User: A lone tryptophan sits near the end of my target, an HTH LysR-type domain-containing protein from Clostridium. What does the surface around it want from an antibody Fv?

Target: MTLQQLKYVIEVAERGSMSVAAKSLFIAQPSLSNAIKELEKEIKINIFIRSNKGIRISSEGREFLGYAKQVIKQVLKIWYKPRI

Starting Fv: VH: EVQLVESGGGLVQPGGSLRLSCAASGFSVLEPYMHWVRQAPGKGLEWVASINIDDGDTSYADSVKGRFTISADTSKNTAYLQMNSLRAEDTAVYYCARDRLHIDGSGLSPIMDYWGQGTLVTVSS VL: DIQMTQSPSSLSASVGDRVTITCRASQSIGNYLAWYQQKPGSAPSLLIYSASTLQSGVPSRFSGSRSGTDFTLTISSLQPEDFATYYCQQYYNPSGPTFGQGTKVEIK

Backbone model:
């Protein structure tokens, strides 16, 4: 599990679309999709549910996203603190 | 779509006050820092102030401390710059900027990657 | 307070020339340096971050390097659209980021 995978999952959740998130991240959509699939395989939950109406977040995915946002926020606080 | 729109610039006399606004849209929760950067006519870029929208932490350049106040309304994703005791040397285009979080093999890089088009502030008698 | 000293202040070059711009930090800043391009009438745009990493969509003729506290932006083959002013910026101190004075590049 990497910080980049957490950022990717959060971006997809925020945008609600794999293609929009990929553009915002400056990466190809297959690369984004594969990175998320690898994370979901590792943690053994489906964060996103794909449908003809777009992407929904599973209940397990909402819980995971809550922790993922906290991890990124804490890492950013550590990043700023040593340089002040 | 990510957008930053500055407003509130204009002509003001020395000693006067002005309030700038920066409305942001399309940003993720990972990008909480907003900045003001100014550029005097024919001159270089000067960082002015920053705010972390999540916790309200602020920082200021020495040239504006005590005169300028940065604030934010998180419900509107908008930052403000209250400029008091304005001087001729405060004349500049004021840009709003926001960090983009880059992640690479060397770690995290929150960089001013998003910029508005700027708003002109002129301080003249 | 980290001072960024940029040189030259301006230069004129022909299309196809190799252009080199330097930036010196007053103290060690590691690789926490960005390069920006600014065209007349527009906001700055990010070219390079982490001293040498190209931003997405930036042409490969742009490159950045570091030697100690000295940083270099290189344009390997200058193009007409590269007429702009270039700025370095340190972000080692996130509560006091500073910019170089800028380098104006004129195409002749």
């Amino acid at each position: 599990m990497t910080l980049q995978q957490l950022k990717y999952v959060i971006e997809v959740a925020e945008r609600g679309s794999m293609s929009v998130a990929a553009k915002s991240l400056f990466i190809a959509q297959p690369s984004l999709s594969n990175a998320i699939k690898e994370l979901e395989k590792e943690i053994k939950i489906n964060i996103f549910i794909r449908s003809n109406k777009g992407i929904r977040i599973s209940s397990e995915g909402r819980e995971f996203l809550g922790y993922a946002k906290q991890v990124i926020k804490q890492v950013l606080k550590i990043w700023y603190k040593p340089r002040i | 779509e990510v957008q930053l729109v500055e407003s509130g610039g204009g002509l003001v006399q020395p000693g006067g006050s002005l309030r700038l606004s920066c409305a942001a849209s399309g940003f993720s929760v990972l990008e909480p820092y907003m900045h003001w950067v100014r550029q005097a006519p024919g001159k270089g870029l000067e960082w002015v102030a920053s705010i972390n929208i999540d916790d309200g932490d602020t920082s200021y350049a020495d040239s504006v401390k005590g005169r300028f106040t940065i604030s934010a309304d998180t419900s509107k994703n908008t930052a403000y710059l209250q400029m008091n005791s304005l001087r001729a040397e405060d004349t500049a285009v004021y840009y709003c900027a926001r960090d983009r979080l880059h992640i690479d093999g060397s770690g995290l890089s929150p960089i001013m990657d998003y910029w508005g088009q700027g708003t002109l502030v002129t301080v003249s008698s | 307070d980290i001072q960024m000293t940029q040189s030259p202040s301006s230069l004129s070059a022909s299309v196809g020339d190799r252009v080199t711009i330097t930036c010196r930090a007053s103290q060690s800043i590691g690789n926490y340096l960005a390069w920006y391009q600014q065209k007349p009438g527009s906001a700055p745009s990010l070219l390079i971050y982490s001293a040498s990493t190209l931003q997405s969509g930036v042409p490969s003729r742009f490159s950045g390097s570091r030697s100690g506290t000295d940083f270099t932006l290189t344009i390997s083959s200058l193009q007409p659209e590269d007429f702009a002013t270039y700025y370095c910026q340190q972000y080692y101190n996130p509560s006091g980021p500073t910019f170089g004075q800028g380098t104006k590049v004129e195409i002749k």

Expert: All structures and binding changes here are computed, with no measurement to confirm them. HC and LC mark the antibody's heavy and light chains, each numbered sequentially.

The site is mostly helical. At the start, HC CDR3 lies against target Leu76, Trp79 and Tyr80 and reaches Lys7. HC CDR1 meets target Ile10, Glu14 and Ile72, while LC CDR1 and CDR3 contact target Arg83. Each variant is compared with the parent, the best design so far.

User: What does HC L30H do?

Expert: It is predicted to weaken binding. HC Leu30, in CDR1, nestles against target Lys7, Ile10 and Ile72. The histidine variant cannot be placed reliably, but a polar ring probably suits this largely hydrophobic patch less well.

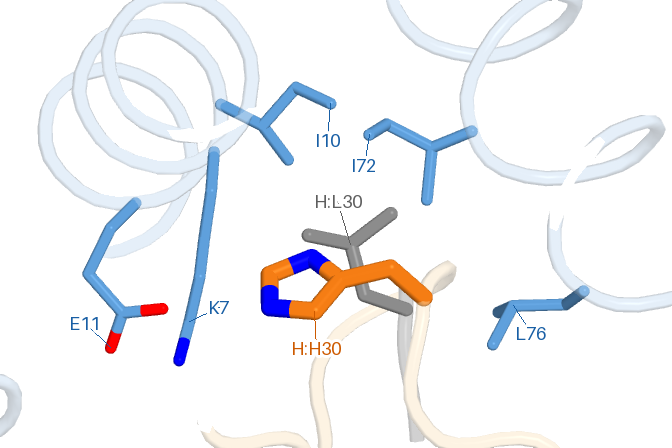
HC L30H near target Lys7, Ile10 and Ile72, with the old side chain gray, the new one orange and target residues blue. The close-ups each come from a single predicted structure, whose polar contacts are dashed; the text goes by what most predictions agree on, which may be fewer bonds.

User: And HC H102D, in CDR3?

Expert: Computed binding goes down. HC His102 only grazes target Lys7. Aspartate might seem a natural partner for lysine, but the variant's position is uncertain, so the contacts leave the loss unexplained.

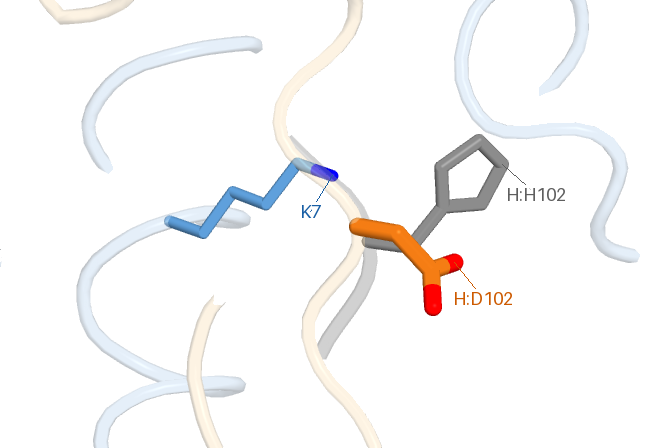
HC H102D beside target Lys7.

User: What about LC N93D?

Expert: Predicted binding is about the same, so the parent stays. In CDR3, LC Asn93 has no lasting target contact, whereas aspartate rests against target Ile84. A carboxylate presumably gains little from touching a hydrocarbon side chain.

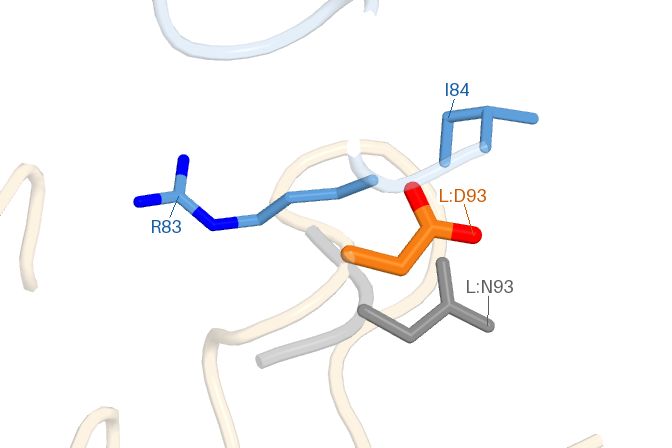
LC N93D with target Arg83 and Ile84.

User: How does HC G107S + P110Y fare?

Expert: The modelled interaction gets stronger, and this CDR3 variant becomes the parent. HC Ser107 touches target Trp79, where glycine had no steady contact. HC Tyr110 keeps proline's packing against target Tyr80, adds a backbone hydrogen bond with it and reaches Leu76.

Elsewhere, LC Tyr32 gains a hydrogen bond to target Trp79, LC Pro94 meets target Ile84, and HC Leu30 trades target Lys7 for Lys73. Fuller coverage of the aromatic patch may explain the gain, though neither mutation can be credited alone.

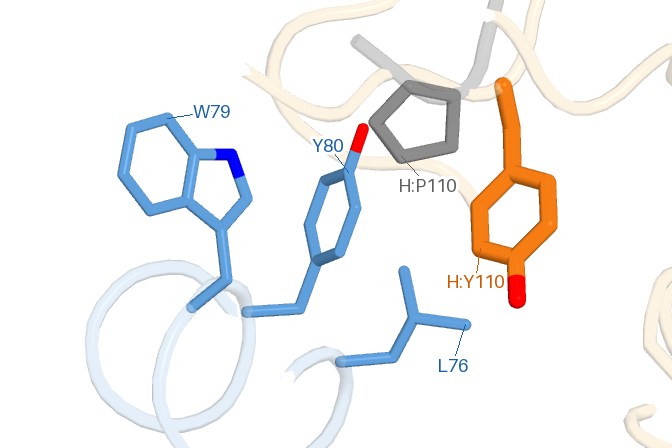
HC P110Y with target Leu76, Trp79 and Tyr80.

User: What happens with HC G26E, in CDR1?

Expert: The predicted effect is negative. A salt bridge to target Arg15 replaces glycine's backbone hydrogen bond with that residue. HC Asp54 also gains a salt bridge to target Lys73, which HC Leu30 stops touching. Exposed ion pairs often yield little in water, and the loop may need glycine's flexibility.

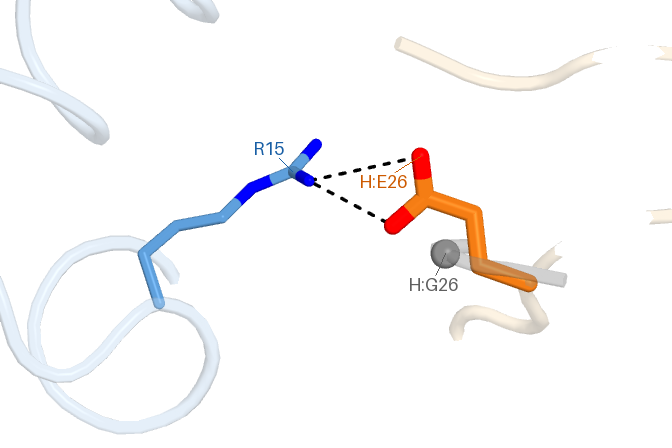
HC G26E beside target Arg15.

User: And HC L101F?

Expert: This variant is predicted to bind worse. In CDR3, HC Leu101 lies against target Lys7 and Leu76. Phenylalanine keeps the backbone hydrogen bond to Lys7 but leans on Ile72 instead. The antibody shifts, and HC CDR1 loses a hydrogen bond to target Glu14 and packing against Lys69 and Lys73. The ring seems to fit only at its neighbours' expense.

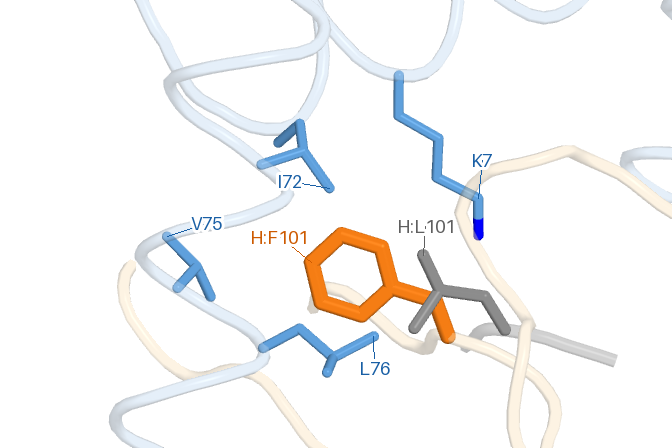
HC L101F among target Lys7, Ile72, Val75 and Leu76.

User: What comes of HC L108Y + LC S95F?

Expert: The modelled interaction gets much weaker. HC Leu108 fits against target Val75, Leu76 and Trp79, while LC Ser95 just brushes target Ile84. No dependable arrangement emerges for the variant. Either new ring could crowd its CDR3 against the target, and their effects cannot be separated.

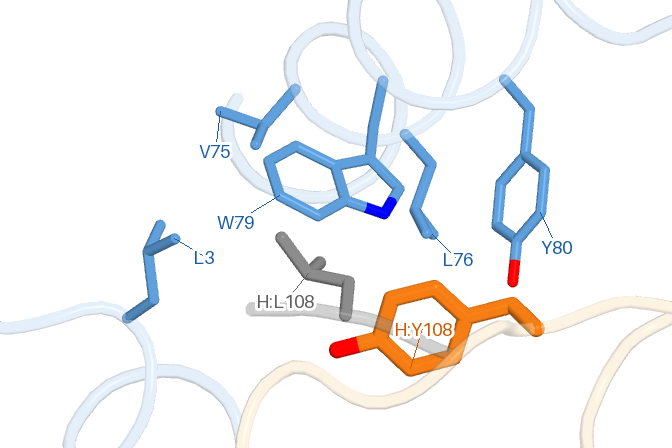
HC L108Y overlaid on the parent's pose, with target Val75, Leu76 and Trp79.

User: How about LC Y92W?

Expert: Computed binding is essentially unchanged, and the mutation is not kept. Both rings lie against target Arg83, and the tryptophan variant adds a backbone hydrogen bond to it. Tyrosine may already offer as much aromatic surface as the arginine can use.

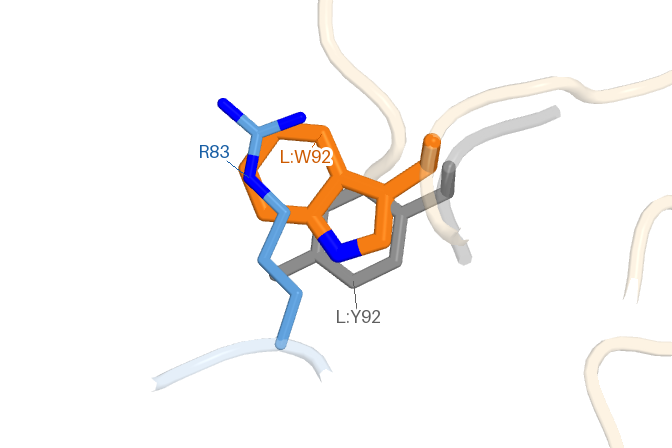
LC Y92W beside target Arg83.

User: And LC Y92Q + P94M, in the same loop?

Expert: The pair is predicted to weaken binding greatly. It removes the ring against target Arg83 and the proline against target Tyr80 and Ile84. The new contacts are uncertain, so lost aromatic packing and a floppier CDR3 both remain possible causes.

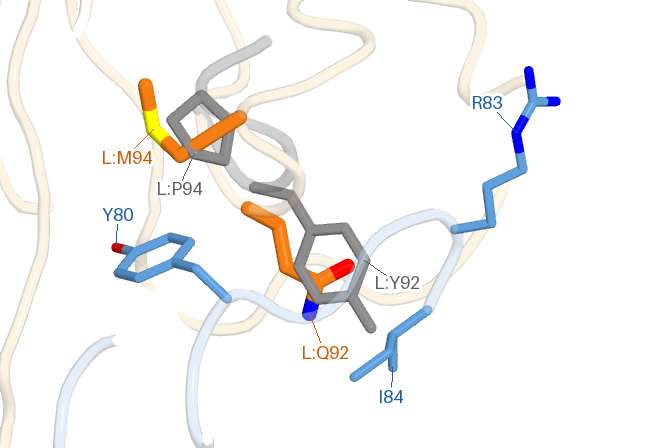
LC Y92Q + P94M with target Tyr80, Arg83 and Ile84.

User: What does LC Y91L do?

Expert: The predicted effect is positive, making this the new parent. Both side chains only skim target Tyr80. However, HC Leu108 gains a backbone hydrogen bond with that tyrosine, and LC Asn93 now touches target Ile84. The benefit looks indirect: a smaller residue may let the two CDR3 loops settle better.

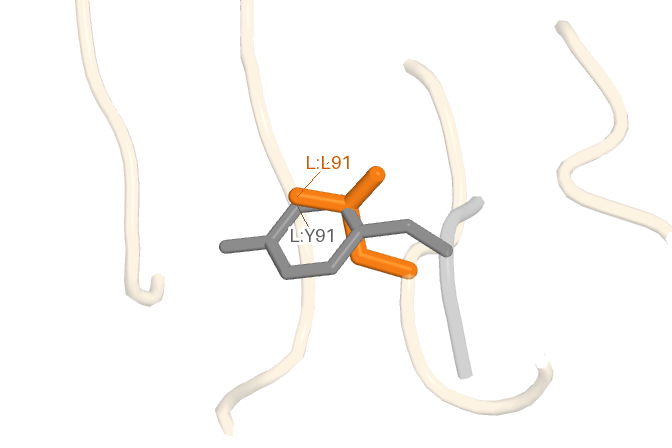
Close-up of LC Y91L.

User: What about HC S28T + L101E?

Expert: Computed binding goes down sharply. In the parent, HC Ser28 hydrogen-bonds to target Glu14, and HC Leu101 contacts target Lys7 and Leu76. The variant has no trustworthy placement. Threonine retains a hydroxyl, so putting a charge beside Leu76 is the likelier problem, although the pair does not isolate it.

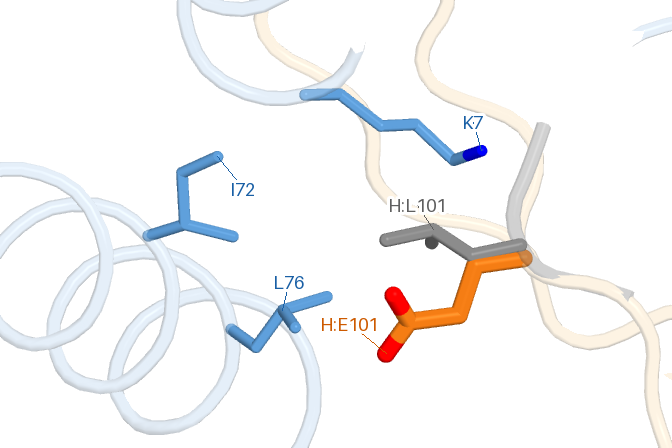
HC L101E overlaid on the parent's pose, with target Lys7, Ile72 and Leu76.

User: And HC L108M + S109I?

Expert: This variant is predicted to bind better, and both mutations carry forward. HC Met108 retains packing against target Val75 and Leu76 and backbone hydrogen bonds with Trp79 and Tyr80, but gives up leucine's packing against Trp79. HC Ile109, like serine, hardly reaches target Tyr80.

HC Val29 gains contact with target Lys73, while HC Tyr110 loses its backbone hydrogen bond. These exchanges do not clearly explain the gain. Methionine's flexibility or isoleucine's influence on loop shape might contribute.

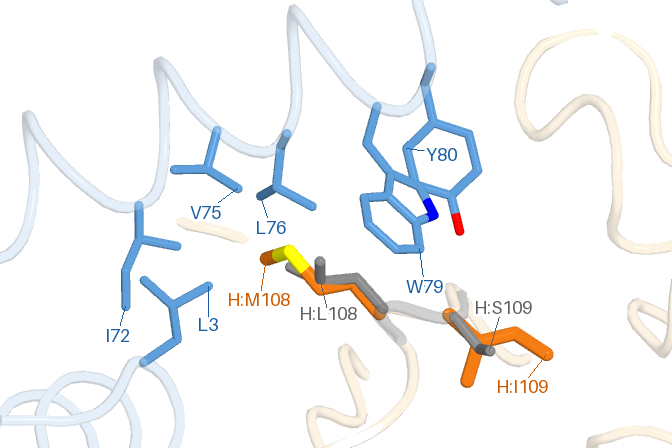
HC L108M + S109I with target Val75, Leu76, Trp79 and Tyr80.

User: How does HC L30M + LC L91F fare?

Expert: The predicted effect is strongly negative. HC Met30 still touches target Ile72 and Lys73 but exchanges Ile10 for Lys69. LC Phe91 loses leucine's faint contact with target Tyr80. Leaving Ile10, restoring bulk in LC CDR3, or both could be responsible.

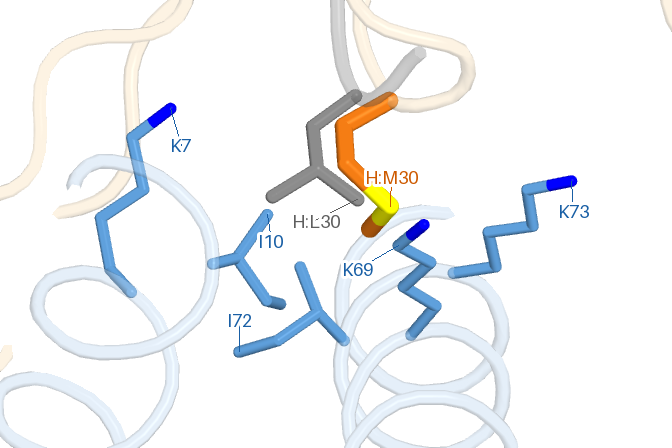
HC L30M among target Ile10, Lys69, Ile72 and Lys73.

User: What happens with HC I103L + LC L91W?

Expert: It is predicted to bind far worse. In CDR3, HC Ile103 contacts target Leu3, Lys7 and Ile72 and makes a backbone hydrogen bond with Gln4; leucine keeps only Lys7. LC Trp91 does reach target Tyr80, but the antibody shifts, costing HC Gly26, Val29 and Leu101 contacts with target Arg15, Lys73 and Lys7, respectively. Either the altered branching or the large ring may unseat it.

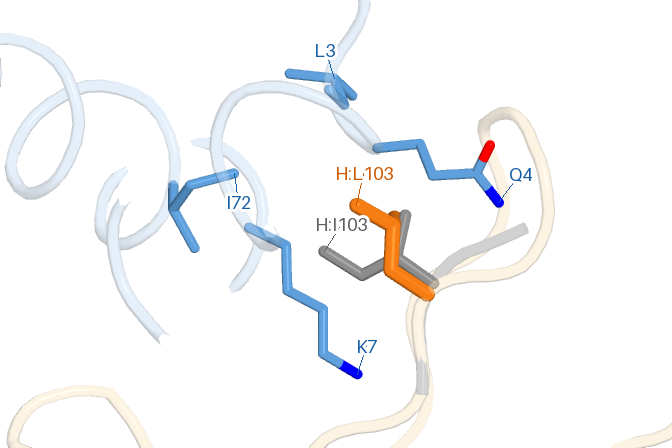
HC I103L with target Leu3, Gln4, Lys7 and Ile72.

User: And HC S28H + S106Q?

Expert: The modelled interaction gets weaker. HC His28 replaces serine's hydrogen bond to target Glu14 with one to Glu11, and presses against Ile10 and Glu14. HC Val29 now rests against target Glu14 but loses its backbone hydrogen bond there and its contact with Lys73. HC Gln106, like serine, merely grazes target Trp79. Disturbed CDR1 hydrogen bonding is a plausible cause, though either mutation could contribute.

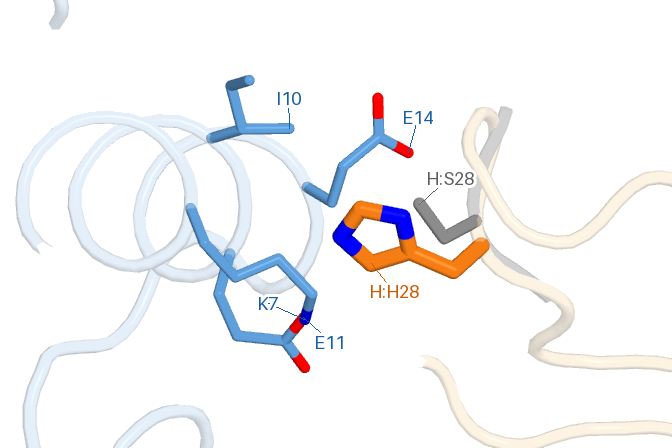
HC S28H near target Ile10, Glu11 and Glu14.

User: Which design comes out best overall?

Expert: The one carrying HC G107S + L108M + S109I + P110Y and LC Y91L. It is predicted to bind far better than the start, with a confidently modelled interface.

Final Fv: VH: EVQLVESGGGLVQPGGSLRLSCAASGFSVLEPYMHWVRQAPGKGLEWVASINIDDGDTSYADSVKGRFTISADTSKNTAYLQMNSLRAEDTAVYYCARDRLHIDGSSMIYIMDYWGQGTLVTVSS VL: DIQMTQSPSSLSASVGDRVTITCRASQSIGNYLAWYQQKPGSAPSLLIYSASTLQSGVPSRFSGSRSGTDFTLTISSLQPEDFATYYCQQLYNPSGPTFGQGTKVEIK

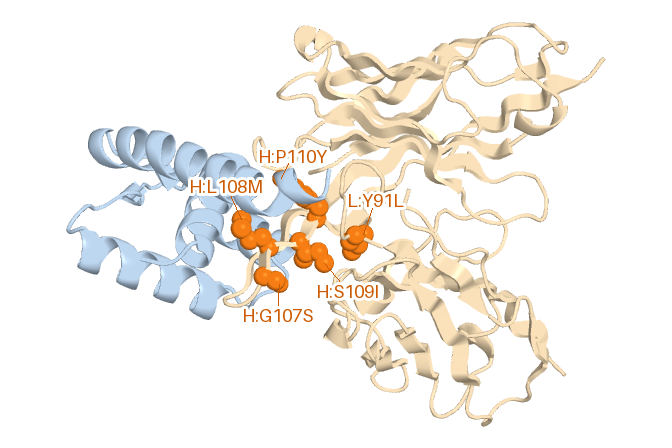
The final complex, with the target pale blue, the antibody pale orange and side chains that differ from the start as orange spheres.

User: So what does this target want from a binder?

Expert: The predictions favor hydrophobic coverage of target Val75, Leu76 and Tyr80, with a flexible nonpolar side chain at HC 108 and tyrosine at HC 110, each introduced alongside a second mutation. Around target Lys7, Ile10 and Ile72, they favor the branched shapes of HC Leu30, Leu101 and Ile103. Small HC Gly26 and Ser28 preserve hydrogen bonds with target Arg15 and Glu14. On the other chain, they favor an aromatic ring at LC 92 against target Arg83, LC Pro94 against target Tyr80, and leucine at LC 91.

They argue against rings or polar groups at the aliphatic contacts, aspartate at HC 102, and aromatic bulk at LC 91. An added salt bridge or hydrogen bond is not enough to improve predicted binding, especially when it displaces contacts already in place.